The target is a HEAT repeat domain-containing protein from Rhodospirillales, possibly just one domain of it.

Target sequence: MMARNNSLDSVEKARLLRGLAFRVHRKQPCPEALAEMLGEESRGGRHRIFSAALDLISEEGVLPALQAIDLIGDEAAAIMAAVLDANDHRLLSAALGRLADHIERTA

The binder is a 117-residue nanobody, starting from: QLQLVESGGGLVQAGGSLRLSCTASGSVDLMGWFRQGPGKEREFVASIVWSSGSTYYVDSVKGRFTISRDNAKNTLYLQMNSLKSEDTAVYYCAAAPDLLSLGDWHWGKGTRVTVSS

The target's site is helical, with a nonpolar surface that includes Ala78, Ile79, Ala82, Val83, Leu91, Ala95 and Leu99, alongside the charged Asp74, Glu75, Asp85 and Arg98. Numbering runs sequentially along each chain and follows no antibody scheme.

Each round compares a variant with the parent, the best design so far. All structures and effects on binding here are computed predictions, not measurements.

## Round 1: Leu99 and Trp105

Problem: Is changing the binder's Leu99 to Ile and Trp105 to Met likely to hurt the interaction?

Solution: Yes, predicted binding is far worse. In the parent, Leu99 rests against target Ala82 and Val83, and Trp105 against Ile79. The variant cannot be placed reliably, and neither substitution can be blamed alone. Both are dropped.

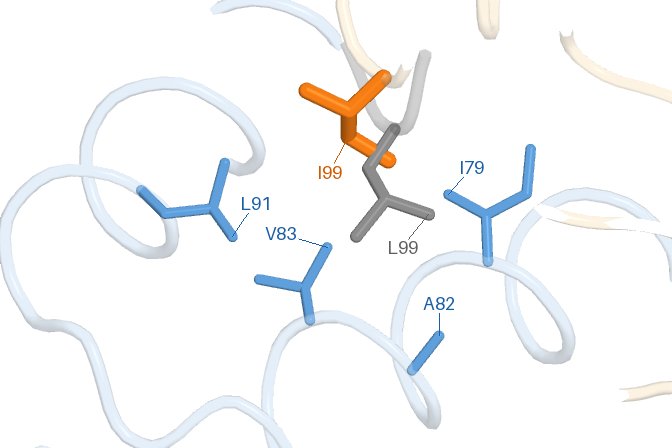
Leu99 to Ile is overlaid on the parent's pose near target Ala82 and Val83, with the old side chain gray, the new one orange and target residues blue. Throughout, dashed lines are the polar contacts of just the one model drawn; only those that persist from model to model count as bonds in the text.

## Round 2: Ser47 and Tyr56

Problem: How would you rate changing the binder's Ser47 to Phe and Tyr56 to Ile?

Solution: Very harmful, by prediction. Ser47 only grazes target Ala78, while Tyr56 lies against Ala78 and Ala81. No dependable arrangement emerges for the variant, so the cause is unresolved. The parent stays.

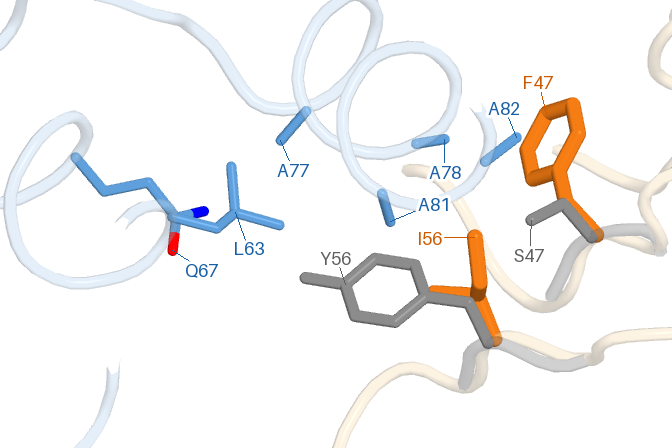
Ser47 to Phe and Tyr56 to Ile are overlaid on the parent's pose near target Ala78 and Ala81.

## Round 3: Trp105

Problem: Does changing the binder's Trp105 to Tyr help or harm?

Solution: It harms predicted binding and is not kept. Tyrosine still meets target Ile79, and adds packing against Glu75 and a hydrogen bond to its backbone. Perhaps these cannot make up for tryptophan's broader ring system.

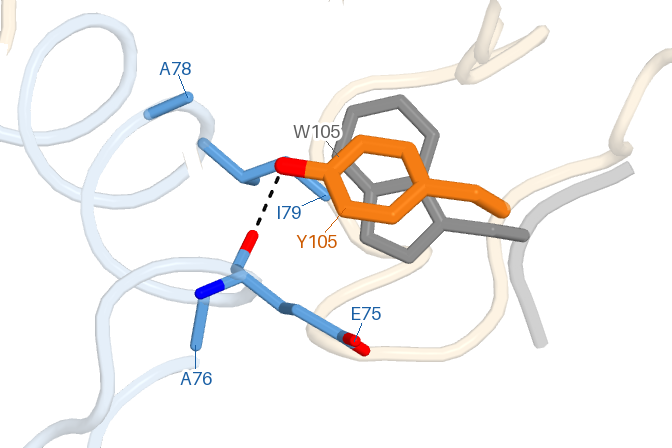
Trp105 to Tyr appears beside target Glu75 and Ile79.

## Round 4: Gly103

Problem: How does changing the binder's Gly103 to Phe affect recognition?

Solution: Predicted recognition improves greatly, and this variant becomes the parent. Glycine scarcely reaches target His102, whereas phenylalanine contacts target Glu75, Ala76, Ile79, Leu99 and His102. The ring probably fills space that glycine leaves empty, burying nonpolar surface.

Elsewhere, binder Ser52 and Tyr56 gain hydrogen bonds to target Asp85 and Asp74 respectively, and binder Phe44 meets Glu75. Binder Arg42 loses its salt bridge to Glu75, and Tyr56 leaves Ala81.

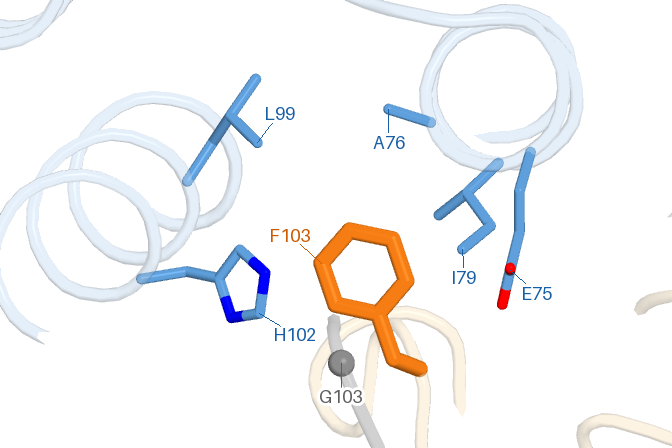
Gly103 to Phe appears among target Glu75, Ala76, Ile79, Leu99 and His102.

## Round 5: Leu30

Problem: Would changing the binder's Leu30 to Tyr weaken the interaction?

Solution: Yes, it is predicted to, so leucine stays. Both residues touch target Ile79 and Ala82, and tyrosine adds hydrogen bonds to the backbone of Ala78 and Ile79. However, binder Tyr56 loses its hydrogen bond and packing with target Asp74, suggesting that accommodating the larger ring has a cost elsewhere.

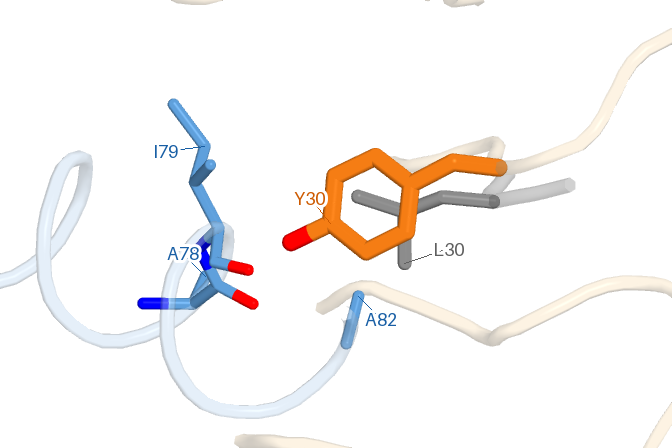
Leu30 to Tyr appears with target Ala78, Ile79 and Ala82.

## Round 6: Trp105

Problem: How does changing the binder's Trp105 to Arg rate as a modification?

Solution: Strongly harmful to modelled binding, so it is discarded. In this parent, tryptophan hydrogen-bonds to target Glu75 and leans on Ile79. Arginine touches both and forms a salt bridge with Glu75, but binder Ser52 and Tyr56 lose hydrogen bonds to target Asp85 and Gln67. A complementary charge seems a poor exchange for a broad, rigid ring.

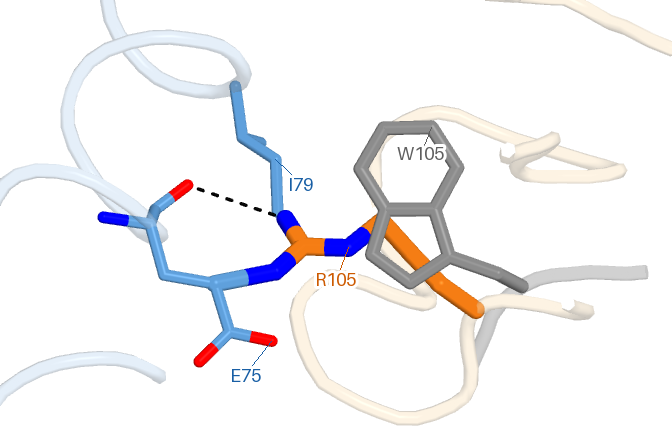
Trp105 to Arg appears beside target Glu75 and Ile79.

## Round 7: Leu30

Problem: Put plainly, is changing the binder's Leu30 to Ile a help or a harm?

Solution: Neither, really: predicted binding is about the same, and the parent stays. Leucine sits against target Ile79 and Ala82, while isoleucine only brushes Ala78 and Ala82. Close packing here may therefore contribute little.

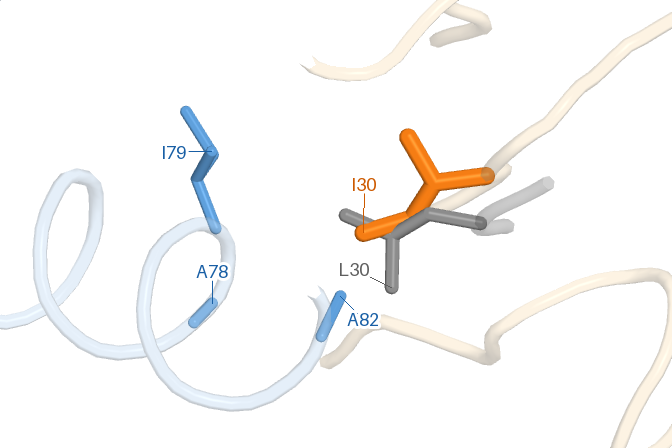
Leu30 to Ile appears with target Ala78, Ile79 and Ala82.

## Round 8: Val28 and Asp29

Problem: What happens to recognition on changing the binder's Val28 to Thr and Asp29 to Lys?

Solution: It improves in the prediction, and both substitutions carry forward. Neither position holds a steady contact with the target before or after, so contacts do not explain the gain, and neither substitution can take sole credit.

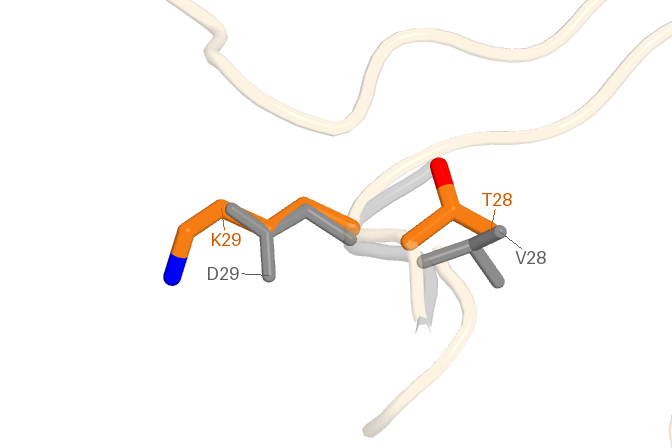
Val28 to Thr and Asp29 to Lys appear with no target residue close enough to draw.

## Round 9: Leu100

Problem: Is changing the binder's Leu100 to Phe likely to hurt?

Solution: Yes, computed binding worsens, and leucine is retained. Both residues touch target Leu91 and make a backbone hydrogen bond to Arg98. Phenylalanine, though, trades packing against Ala94 and Ala95 for packing against Arg98. Leucine's branched tip may fit those small alanines better than a flat ring does.

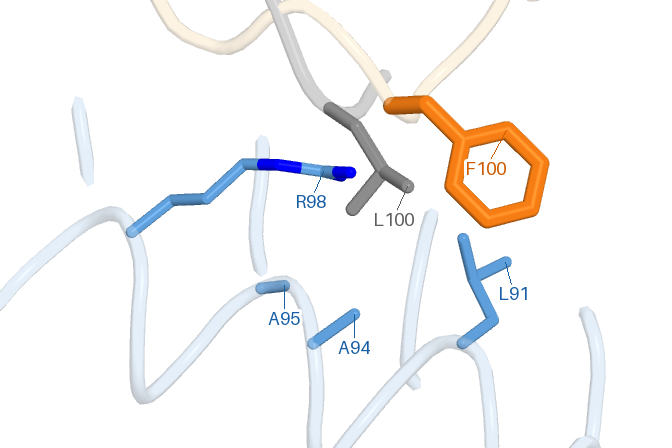
Leu100 to Phe appears among target Leu91, Ala94, Ala95 and Arg98.

## Round 10: Trp105

Problem: How would you judge changing the binder's Trp105 to Leu?

Solution: Very harmful to predicted binding, so the parent stands. Leucine still reaches target Ile79 but gives up the hydrogen bond and packing with Glu75. The binder shifts, regaining the salt bridge from its Arg42 to Glu75 while its Phe44 and Ser52 lose contacts. Nonpolar character alone appears insufficient here.

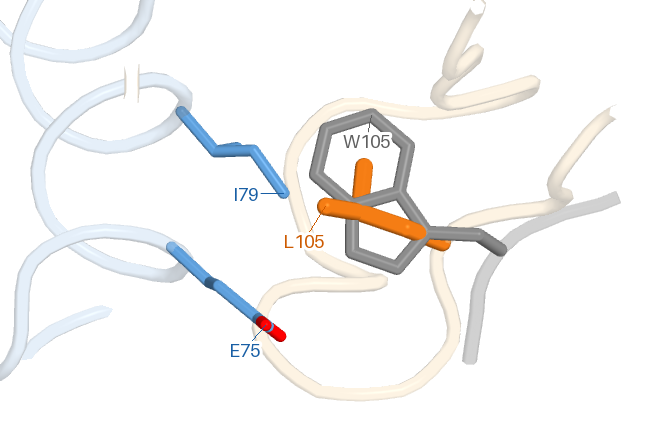
Trp105 to Leu appears beside target Glu75 and Ile79.

## Round 11: Tyr56 and Phe103

Problem: Does changing the binder's Tyr56 to Ile and Phe103 to Gln help or harm?

Solution: It greatly harms modelled binding, and both are dropped. Tyr56 hydrogen-bonds to target Gln67 and Asp74 and lies against Asp74, Ala77 and Ala78, whereas isoleucine meets only Ala81. Glutamine keeps just His102 from the target patch that Phe103 covers. Either lost ring could matter, but their effects are not separated.

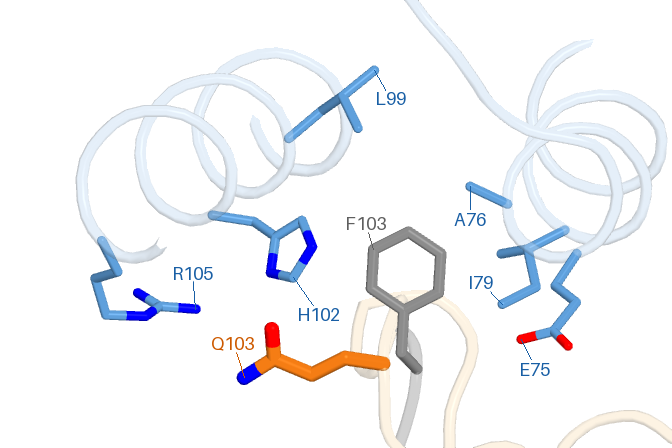
Phe103 to Gln appears among target Glu75, Ala76, Ile79, Leu99 and His102.

## Round 12: Ala96

Problem: What does changing the binder's Ala96 to Leu do to recognition?

Solution: Recognition is predicted to improve, making this the new parent. Alanine has no lasting target contact, while leucine reaches target Ile79. The longer side chain plausibly buries more nonpolar surface, outweighing the packing lost between binder Trp105 and target Glu75.

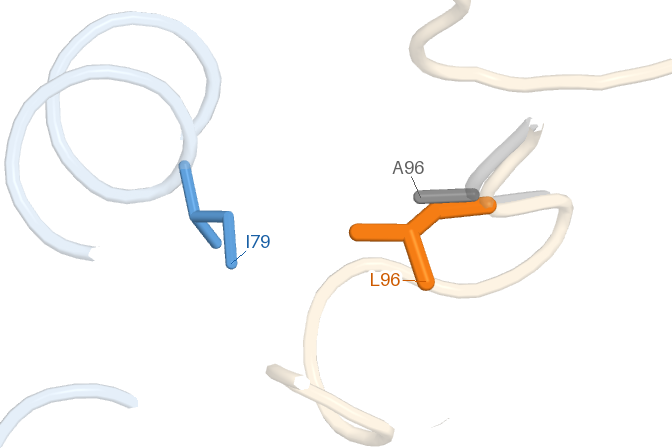
Ala96 to Leu appears beside target Ile79.

## Round 13: Pro97

Problem: Should changing the binder's Pro97 to Val hurt the interaction?

Solution: No, it is expected to stay about the same. Neither residue consistently touches the target, and the parent keeps proline.

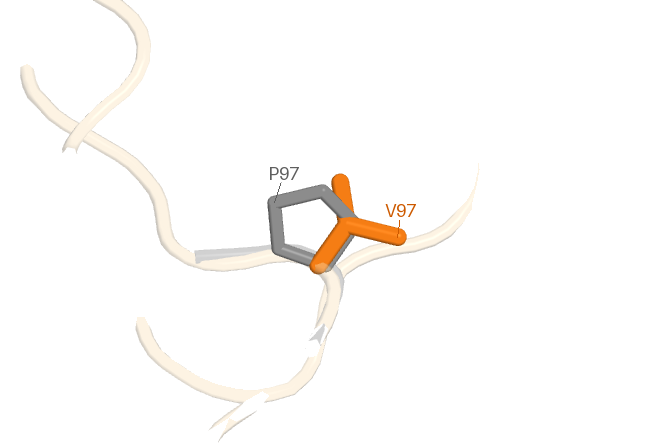
Pro97 to Val appears with no target residue near enough to draw.

## Round 14: Tyr56 and Leu102

Problem: How would you rate changing the binder's Tyr56 to Phe and Leu102 to Gln?

Solution: Harmful, according to the prediction, so neither is kept. Phenylalanine preserves packing against target Ala77 and Ala78 but, lacking the hydroxyl, loses the hydrogen bonds to Gln67 and Asp74. Glutamine stays against target Arg98 and hydrogen-bonds to the Ala95 backbone, but leaves target Leu99. Either loss could be responsible.

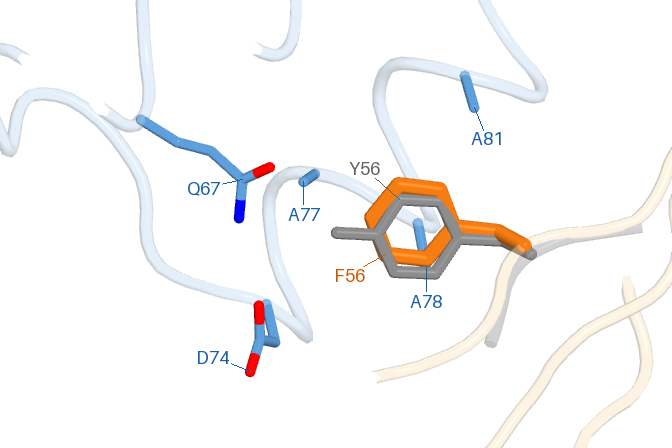
Tyr56 to Phe appears with target Gln67, Asp74, Ala77 and Ala78.

## Round 15: Thr28 and Pro97

Problem: Does changing the binder's Thr28 to Ala and Pro97 to Arg help or harm?

Solution: Neither, as computed binding is essentially unchanged. Both positions lack stable target contacts before and after, and the parent stays.

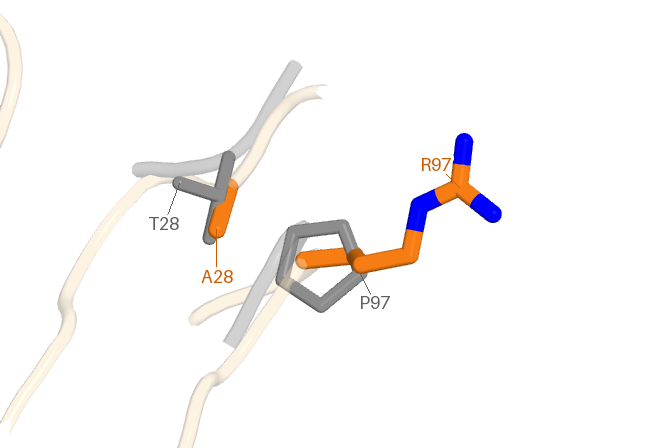
Thr28 to Ala and Pro97 to Arg appear with no target residue within drawing range.

## Round 16: Pro97

Problem: How does recognition respond to changing the binder's Pro97 to Ile?

Solution: It looks much the same in the prediction, so proline remains. Neither side chain steadily engages the target, which probably explains this position's tolerance.

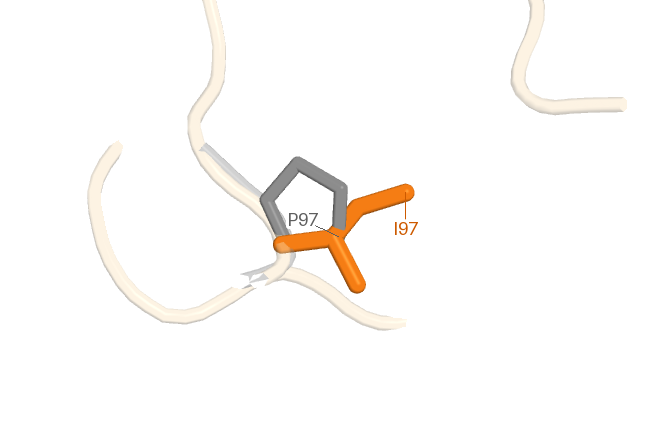
Pro97 to Ile appears with no target residue close enough to show.

## What the predictions favor

The best design carries Val28 to Thr, Asp29 to Lys, Ala96 to Leu and Gly103 to Phe. Its interface is confidently modelled, and its predicted binding is far better than that of the starting design.

Final sequence: QLQLVESGGGLVQAGGSLRLSCTASGSTKLMGWFRQGPGKEREFVASIVWSSGSTYYVDSVKGRFTISRDNAKNTLYLQMNSLKSEDTAVYYCAALPDLLSLFDWHWGKGTRVTVSS

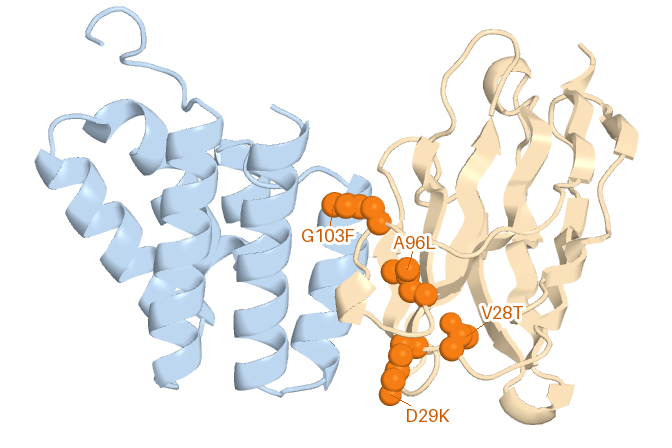
The whole final complex shows the target in pale blue, the binder in pale orange and the side chains that differ from the start as orange spheres.

The predictions favor a binder that surrounds target Ile79 with nonpolar side chains. On the binder, this means an aromatic ring at 103, leucine's reach at 96 and tryptophan at 105, which combines broad packing with a hydrogen bond to target Glu75. Leucine or isoleucine serves at binder position 30, and leucine suits position 100, against target Leu91, Ala94 and Ala95.

Binder Leu99 and Leu102 extend the nonpolar contact, while binder Tyr56 hydrogen-bonds to target Gln67 and Asp74. All three look worth keeping, although they are only ever changed alongside another position. Binder position 97 tolerates varied side chains, and Thr28 with Lys29 is favored as a pair for reasons the contacts do not reveal.

The predictions argue against tyrosine at binder position 30, phenylalanine at 100 and every tested replacement of Trp105. On this target, a new hydrogen bond or salt bridge does not appear to repay a poorer fit.